Mutating a minibinder against a thioredoxin-like protein

The binder covered a patch of the target where two exposed phenylalanines lay beside charged and polar side chains and an accessible stretch of loop backbone. The target was a thioredoxin-like fold domain-containing protein from Bacillota, and the binder was a helical miniprotein of 68 residues. All structures and outcomes described here were computed, and none was measured.

Target sequence: MSEFASAFNLISAVAAEEAINTQEKVILFVGRPTCPYCQRFEPKLTTVVKANNLTVDYLHSEDFSQFENIQAFRDKYGIKTVPGLLVAENGQVRVVCDSSLSEEEILDFIG

Starting binder: QRHRRHRTREDRRKRRLILAILAALLKMPNPQALDYNILKYLRILKKNGFSKAEIVSTGEIFSSILYQ

The binder met the target through its second and third helices. Each variant was built on the best design so far, called the template, and compared with it. Mutations always refer to the binder.

The first variant combined Y36K, K46P, E60W and Y67I. Tyr36 had hydrogen-bonded to target Asp75, Lys46 had formed a salt bridge with target Glu68, Glu60 had rested on target Phe64, and Tyr67 had hydrogen-bonded to target Arg32. On this prediction, the set would make binding much weaker. No reliable complex emerged. Lost polar contacts and a proline inside a helix were both plausible causes.

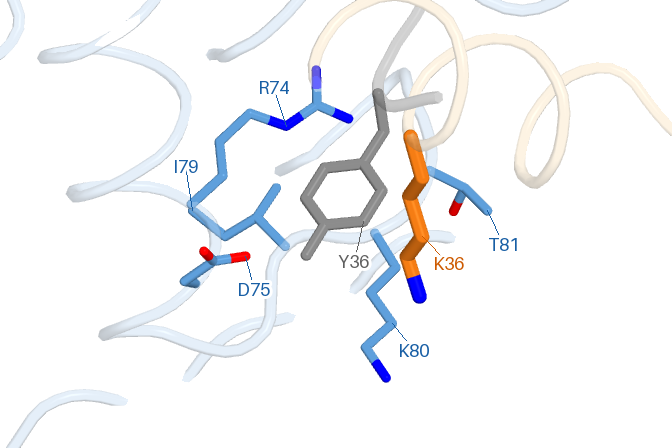
Y36K near target Arg74, Asp75 and Lys80, with the variant laid onto the earlier pose, the old side chain gray, the new one orange and target residues blue. In every panel, a dashed line is a polar contact in that particular model; the description keeps to bonds found in a majority of the models.

Next came Q32E, L42R and Y67W. Gln32 had lain against target Tyr37 and Thr81, Leu42 against target Phe64 and Phe67, and Tyr67 against target Arg32 and Glu62. Introducing them was predicted to lower binding sharply. The binder could not be placed with confidence. A charged arginine probably suited the phenylalanines poorly, though its effect was not isolated.

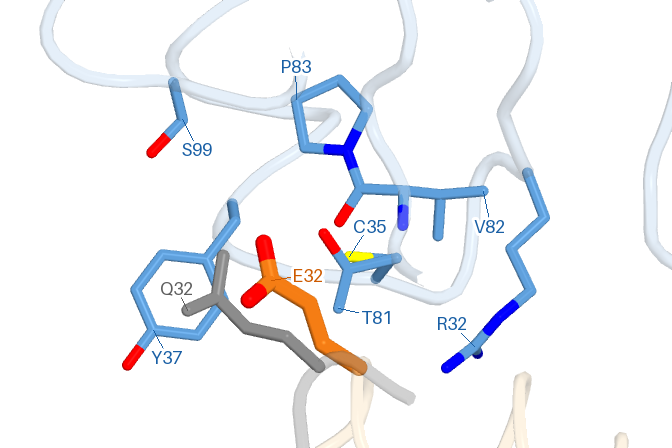
Q32E near target Tyr37, Thr81 and Val82.

Y67H alone changed the tyrosine that bonded to target Arg32 and leaned on Glu62. For this mutation, the model expected binding to rise. Histidine hydrogen-bonded to both of those target residues and also touched Thr34. Its compact ring can both donate and accept hydrogen bonds, which probably suited a site between opposite charges. This variant became the template.

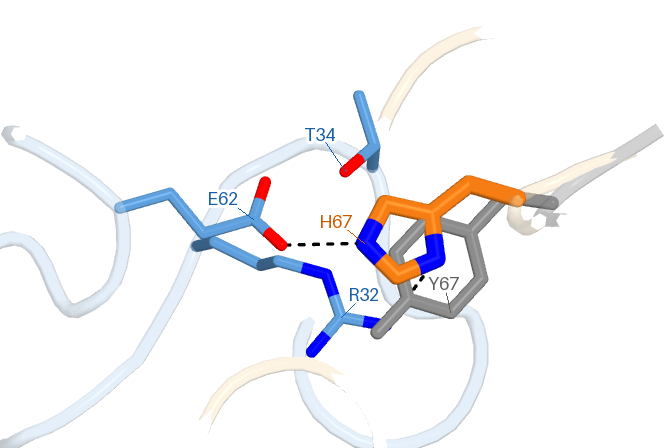
Y67H with target Arg32, Thr34 and Glu62.

D35H, L39V and R43V all fell in the second helix. Asp35 had formed salt bridges with target Arg32 and Arg74, Leu39 had nestled among target Phe64, Phe67, Ile70 and Gln71, and Arg43 had only grazed the surface. After these mutations, the predicted affinity was far lower. No dependable pose remained, perhaps because the set removed a well-paired charge and shortened a central hydrophobic side chain.

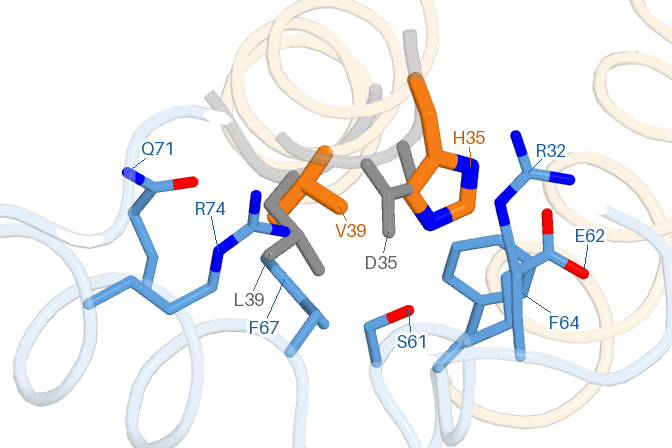
D35H and L39V near target Arg32, Phe64, Phe67 and Arg74.

Another variant carried N30D, P31L, V56A and H67R. Asn30 and Pro31 had skimmed target Thr81 and Arg32 respectively, Val56 had rested on target Ser65, and His67 had linked target Arg32 and Glu62. The prediction was for much weaker binding. Leu31 reached target Pro36 and made a backbone hydrogen bond to Arg32, but Ala56 made only faint contact and Arg67 kept only target Thr34. Losing the histidine's bonds may have outweighed the gains.

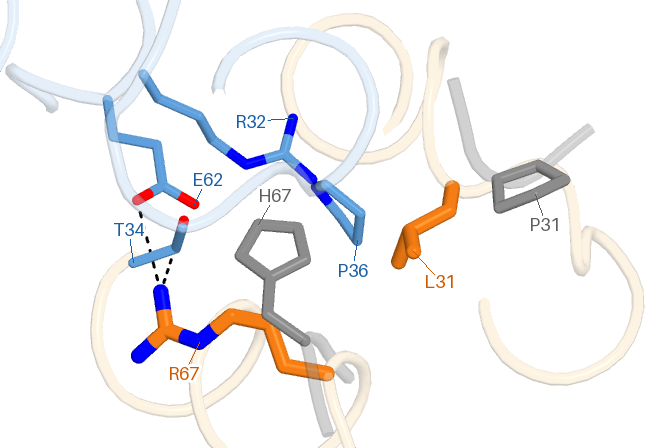
H67R and P31L with target Arg32, Thr34, Pro36 and Glu62.

Q32R, K40R, L42F and V56F each enlarged a side chain. In this template, Gln32 had hydrogen-bonded to the backbone of target Val82 through both its own backbone and its side chain. Lys40 had brushed target Gln71, Leu42 had touched both phenylalanines, and Val56 had met target Ser65. Introducing the set was expected to lower binding greatly. The complex became uncertain, with crowding a possible cause.

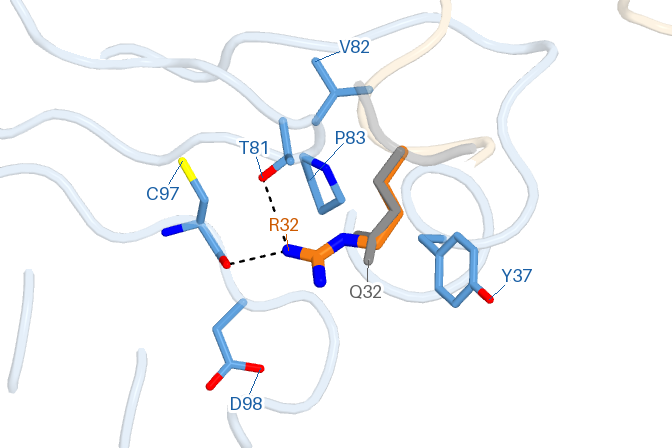
Q32R near target Tyr37, Thr81 and Val82.

Q32R was then joined by A33H, V56W and H67D. Besides the bonding residues Gln32 and His67, this changed Ala33, at the fringe of target Lys80 and Thr81, and Val56, beside target Ser65. The model expected binding to fall steeply. His33 gained packing, but the binder's Arg32 made neither bond to target Val82, and Lys52 lost its packing against target Ser65. Asp67 formed a salt bridge with target Arg32, yet it and Asp35 both sat near the target's negative Glu62. Repulsion and lost hydrogen bonds probably both contributed.

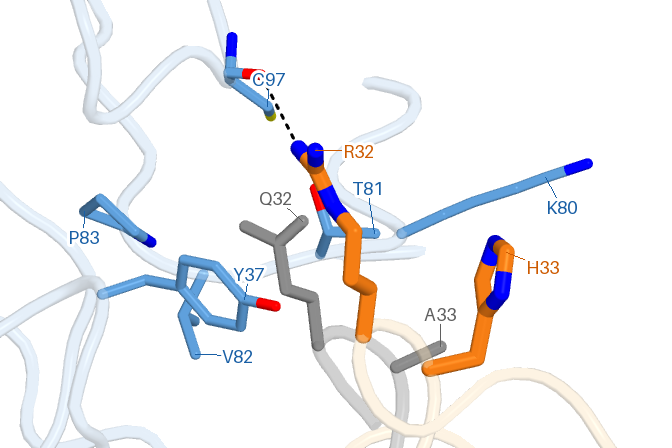
Q32R and A33H with target Tyr37, Lys80, Thr81 and Val82.

Q32H altered only the glutamine bonded to target Val82. Afterwards, the computed affinity was lower. Histidine kept the backbone-to-backbone bond and the contacts with target Tyr37 and Thr81, but lost the side-chain bond, while His67 slipped off target Thr34. Glutamine's flexible amide apparently reached the target backbone where a ring did not.

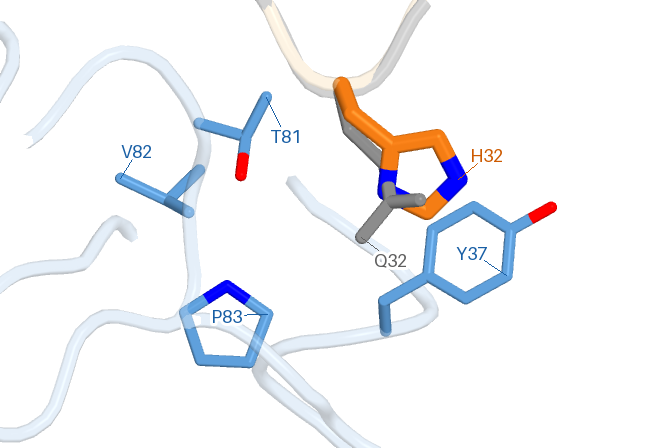
Q32H with target Tyr37, Thr81 and Val82.

N30T, Q32N and E60Q changed a light contact with target Thr81, the bonds to target Val82 and a contact with target Phe64. On this prediction, they would make binding weaker. Thr30 made no lasting contact and Gln60 scarcely met the phenylalanine. Asn32 lost the side-chain bond just as histidine had, consistent with an amide one carbon too short, though the other mutations may have contributed.

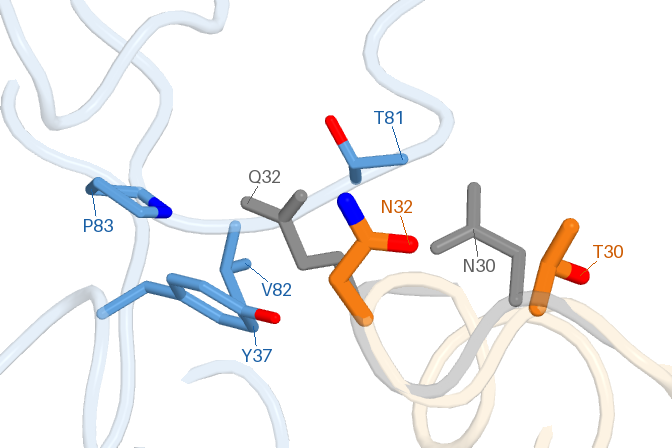
Q32N and N30T near target Tyr37, Thr81 and Val82.

The next set was Y36W, I38Y, K52R and S63R. Tyr36 had bonded to target Asp75, Ile38 had touched target Phe64, Lys52 had bonded to the backbone of target Ser65, and Ser63 to target Glu62. Introducing these was predicted to lower binding substantially. No trustworthy pose was found, possibly because the larger side chains could not fit together around the target.

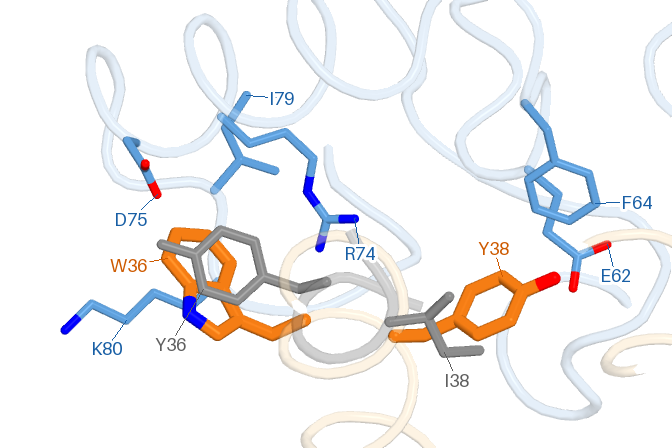
Y36W and I38Y near target Phe64, Arg74, Asp75 and Lys80.

D35Q replaced only the aspartate that paired with target Arg32 and Arg74 and hydrogen-bonded to Ser61. The model expected binding to fall a long way, and it no longer settled on a complex. Glutamine is longer and neutral and cannot form salt bridges, so the site between the arginines appeared to need a short, negative side chain.

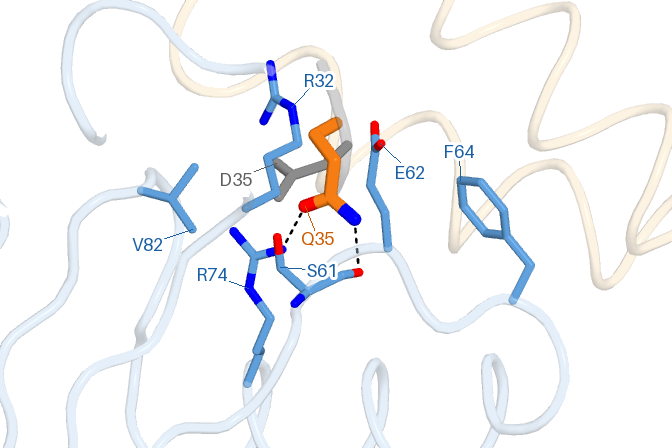
D35Q near target Arg32, Ser61 and Arg74.

R7P changed a first-helix residue with no stable target contact. After it, the predicted affinity was about the same. Proline made no contact either, and any disturbance to the helix was presumably too remote to matter. The template was kept.

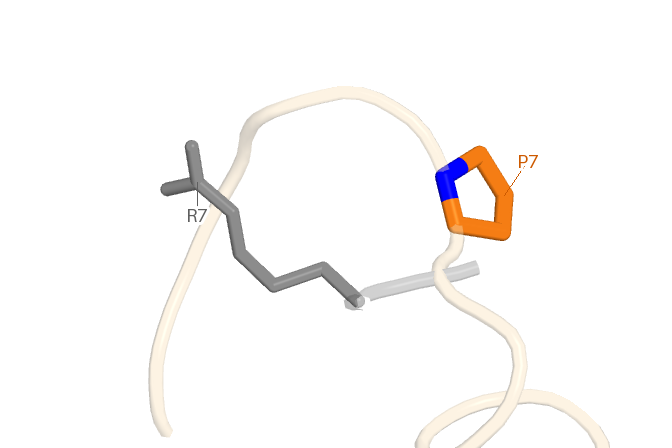
R7P, with the old binder laid onto the new pose and no target residue close enough to draw.

Q1N, L26K, Y41A and S63A came together. Only Ser63 had engaged the target, bonding to Glu62 and touching Phe64. On this prediction, the set would make binding stronger. Ala63 gave up the hydrogen bond but stayed against the phenylalanine, and the others remained out of contact. Alanine favors helices and suits a nonpolar neighbor, but the contacts did not explain the gain or single out a mutation. All four entered the template.

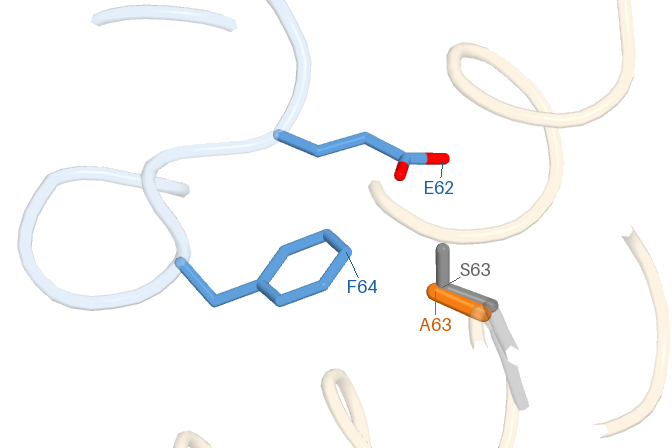
S63A with target Glu62 and Phe64.

R9L altered another first-helix arginine that lay clear of the target. Introducing it was expected to leave binding essentially intact. Leucine also stayed clear, which probably explained the indifference, and the mutation was not carried forward.

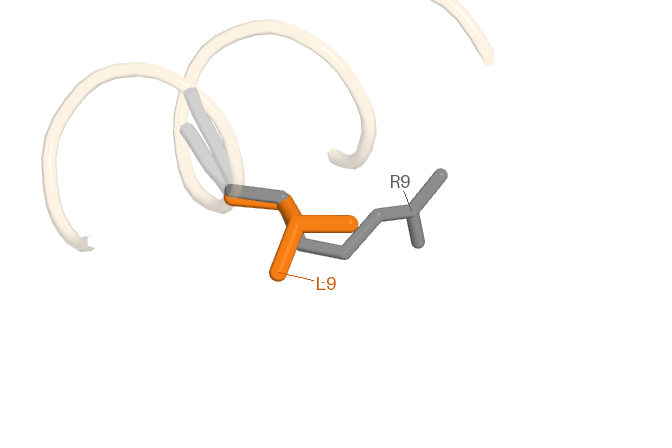
R9L, with no target residue close enough to draw.

D35Y, Y36W and K52Q replaced the partners of the target's two arginines, its Asp75 and its Ser65 backbone. For this set, the model expected a large fall in binding. It gave no credible placement. Since D35Q alone had done the same, losing the aspartate was probably sufficient, leaving the other two mutations hard to judge.

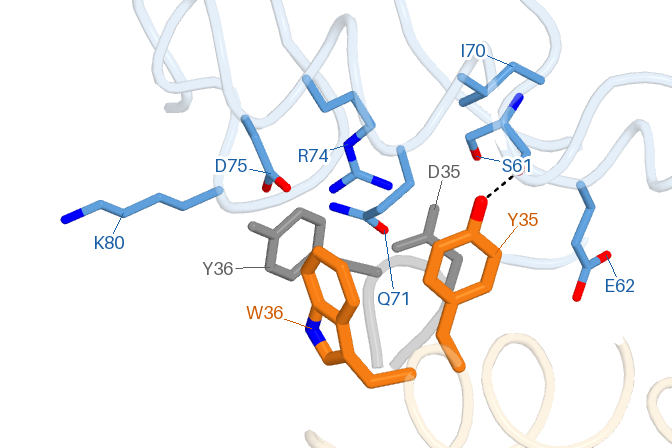
D35Y and Y36W near target Ser61, Arg74 and Asp75.

M28V, L34I and N37F changed residues that had no persistent target contact. After them, the predicted affinity was higher. The new side chains did not engage the target either, although Glu60 regained a contact with target Phe64 that had lapsed. A subtle shift in the binder's own packing was possible, but the cause remained unclear. This variant became the template.

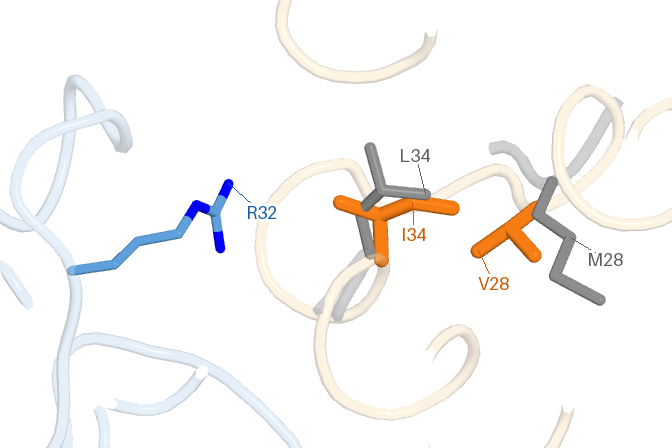
L34I and M28V, with target Arg32 nearby.

N30A, Q32F, A33L and H67V made four positions more hydrophobic. Asn30 and Ala33 had lightly touched target Thr81, Gln32 had bonded to target Val82, and His67 to target Arg32 and Glu62. The prediction was for far weaker binding. The pose became unreliable, plausibly because phenylalanine and valine side chains could not replace those hydrogen bonds.

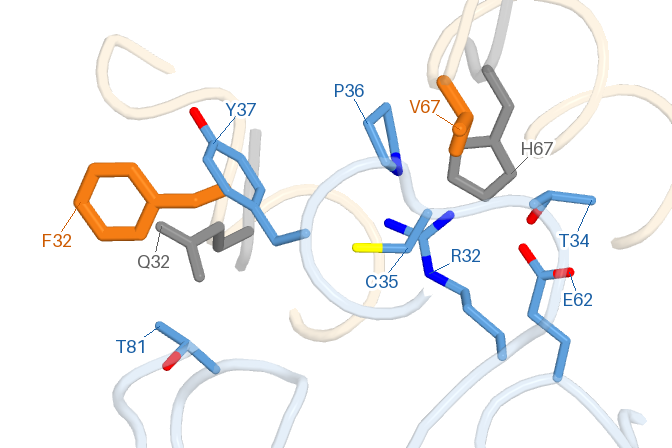
Q32F and H67V near target Arg32, Tyr37, Glu62 and Thr81.

L42V shortened the leucine that spanned target Phe64 and Phe67. Introducing it was predicted to lower binding markedly. Valine reached only Phe67. The binder's Gln32 also lost its side-chain bond to target Val82, while Pro31 gained a backbone bond to target Arg32. The shorter, branched residue apparently left the aromatic patch underfilled and shifted the fit elsewhere.

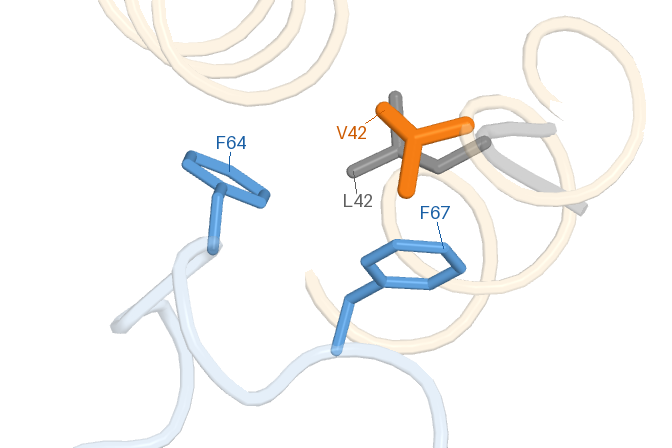
L42V with target Phe64 and Phe67.

L39I, L42I, E60D and H67M were chemically modest swaps at the first three positions. Both leucines had covered the target's phenylalanines, Glu60 had touched target Phe64, and His67 had linked target Arg32 and Glu62. The model expected binding to fall heavily. No convincing complex formed. Isoleucine branches near the backbone, as valine does, and may have fitted poorly, but methionine also lacked the histidine's bonding groups.

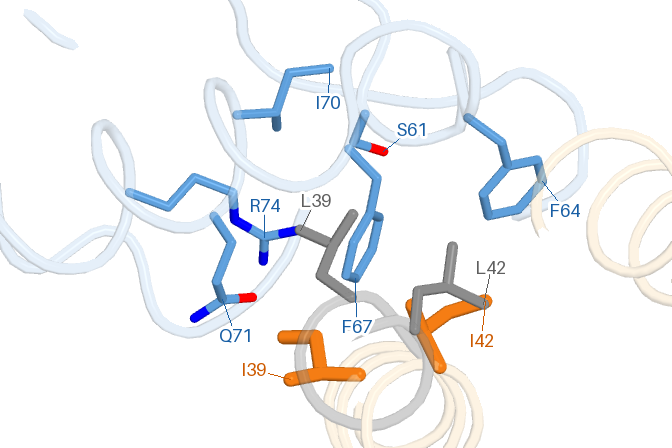
L39I and L42I near target Phe64, Phe67, Ile70 and Gln71.

The best design was the last template, carrying Y67H together with Q1N, L26K, Y41A, S63A, M28V, L34I and N37F. It was predicted to bind far better than the starting design, with a confidently modelled interface.

Final binder: NRHRRHRTREDRRKRRLILAILAALKKVPNPQAIDYFILKALRILKKNGFSKAEIVSTGEIFASILHQ

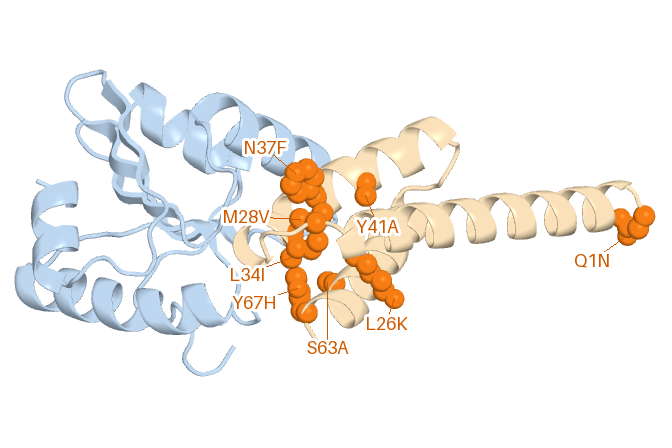
The final complex, with the target pale blue, the binder pale orange and the side chains that differ from the start as orange spheres.

The predictions favored a binder that combined hydrophobic cover with well-placed polar groups. Single mutations gave the clearest evidence, supporting aspartate at binder position 35 between target Arg32 and Arg74, leucine at 42 across target Phe64 and Phe67, glutamine at 32 against the target Val82 backbone, and histidine at 67 between target Arg32 and Glu62. The binder's Ile38, Leu39, Ile55 and Ala63 added nonpolar cover over the phenylalanines, while Tyr36, Lys46 and Lys52 bonded to target Asp75, Glu68 and Ser65 respectively, though none of these was tested alone. The changes to avoid were neutralizing Asp35, shortening Leu42 and giving up the side-chain hydrogen bonds at 32 or 67, and sets that added several bulky residues to the interface also fared poorly in the predictions.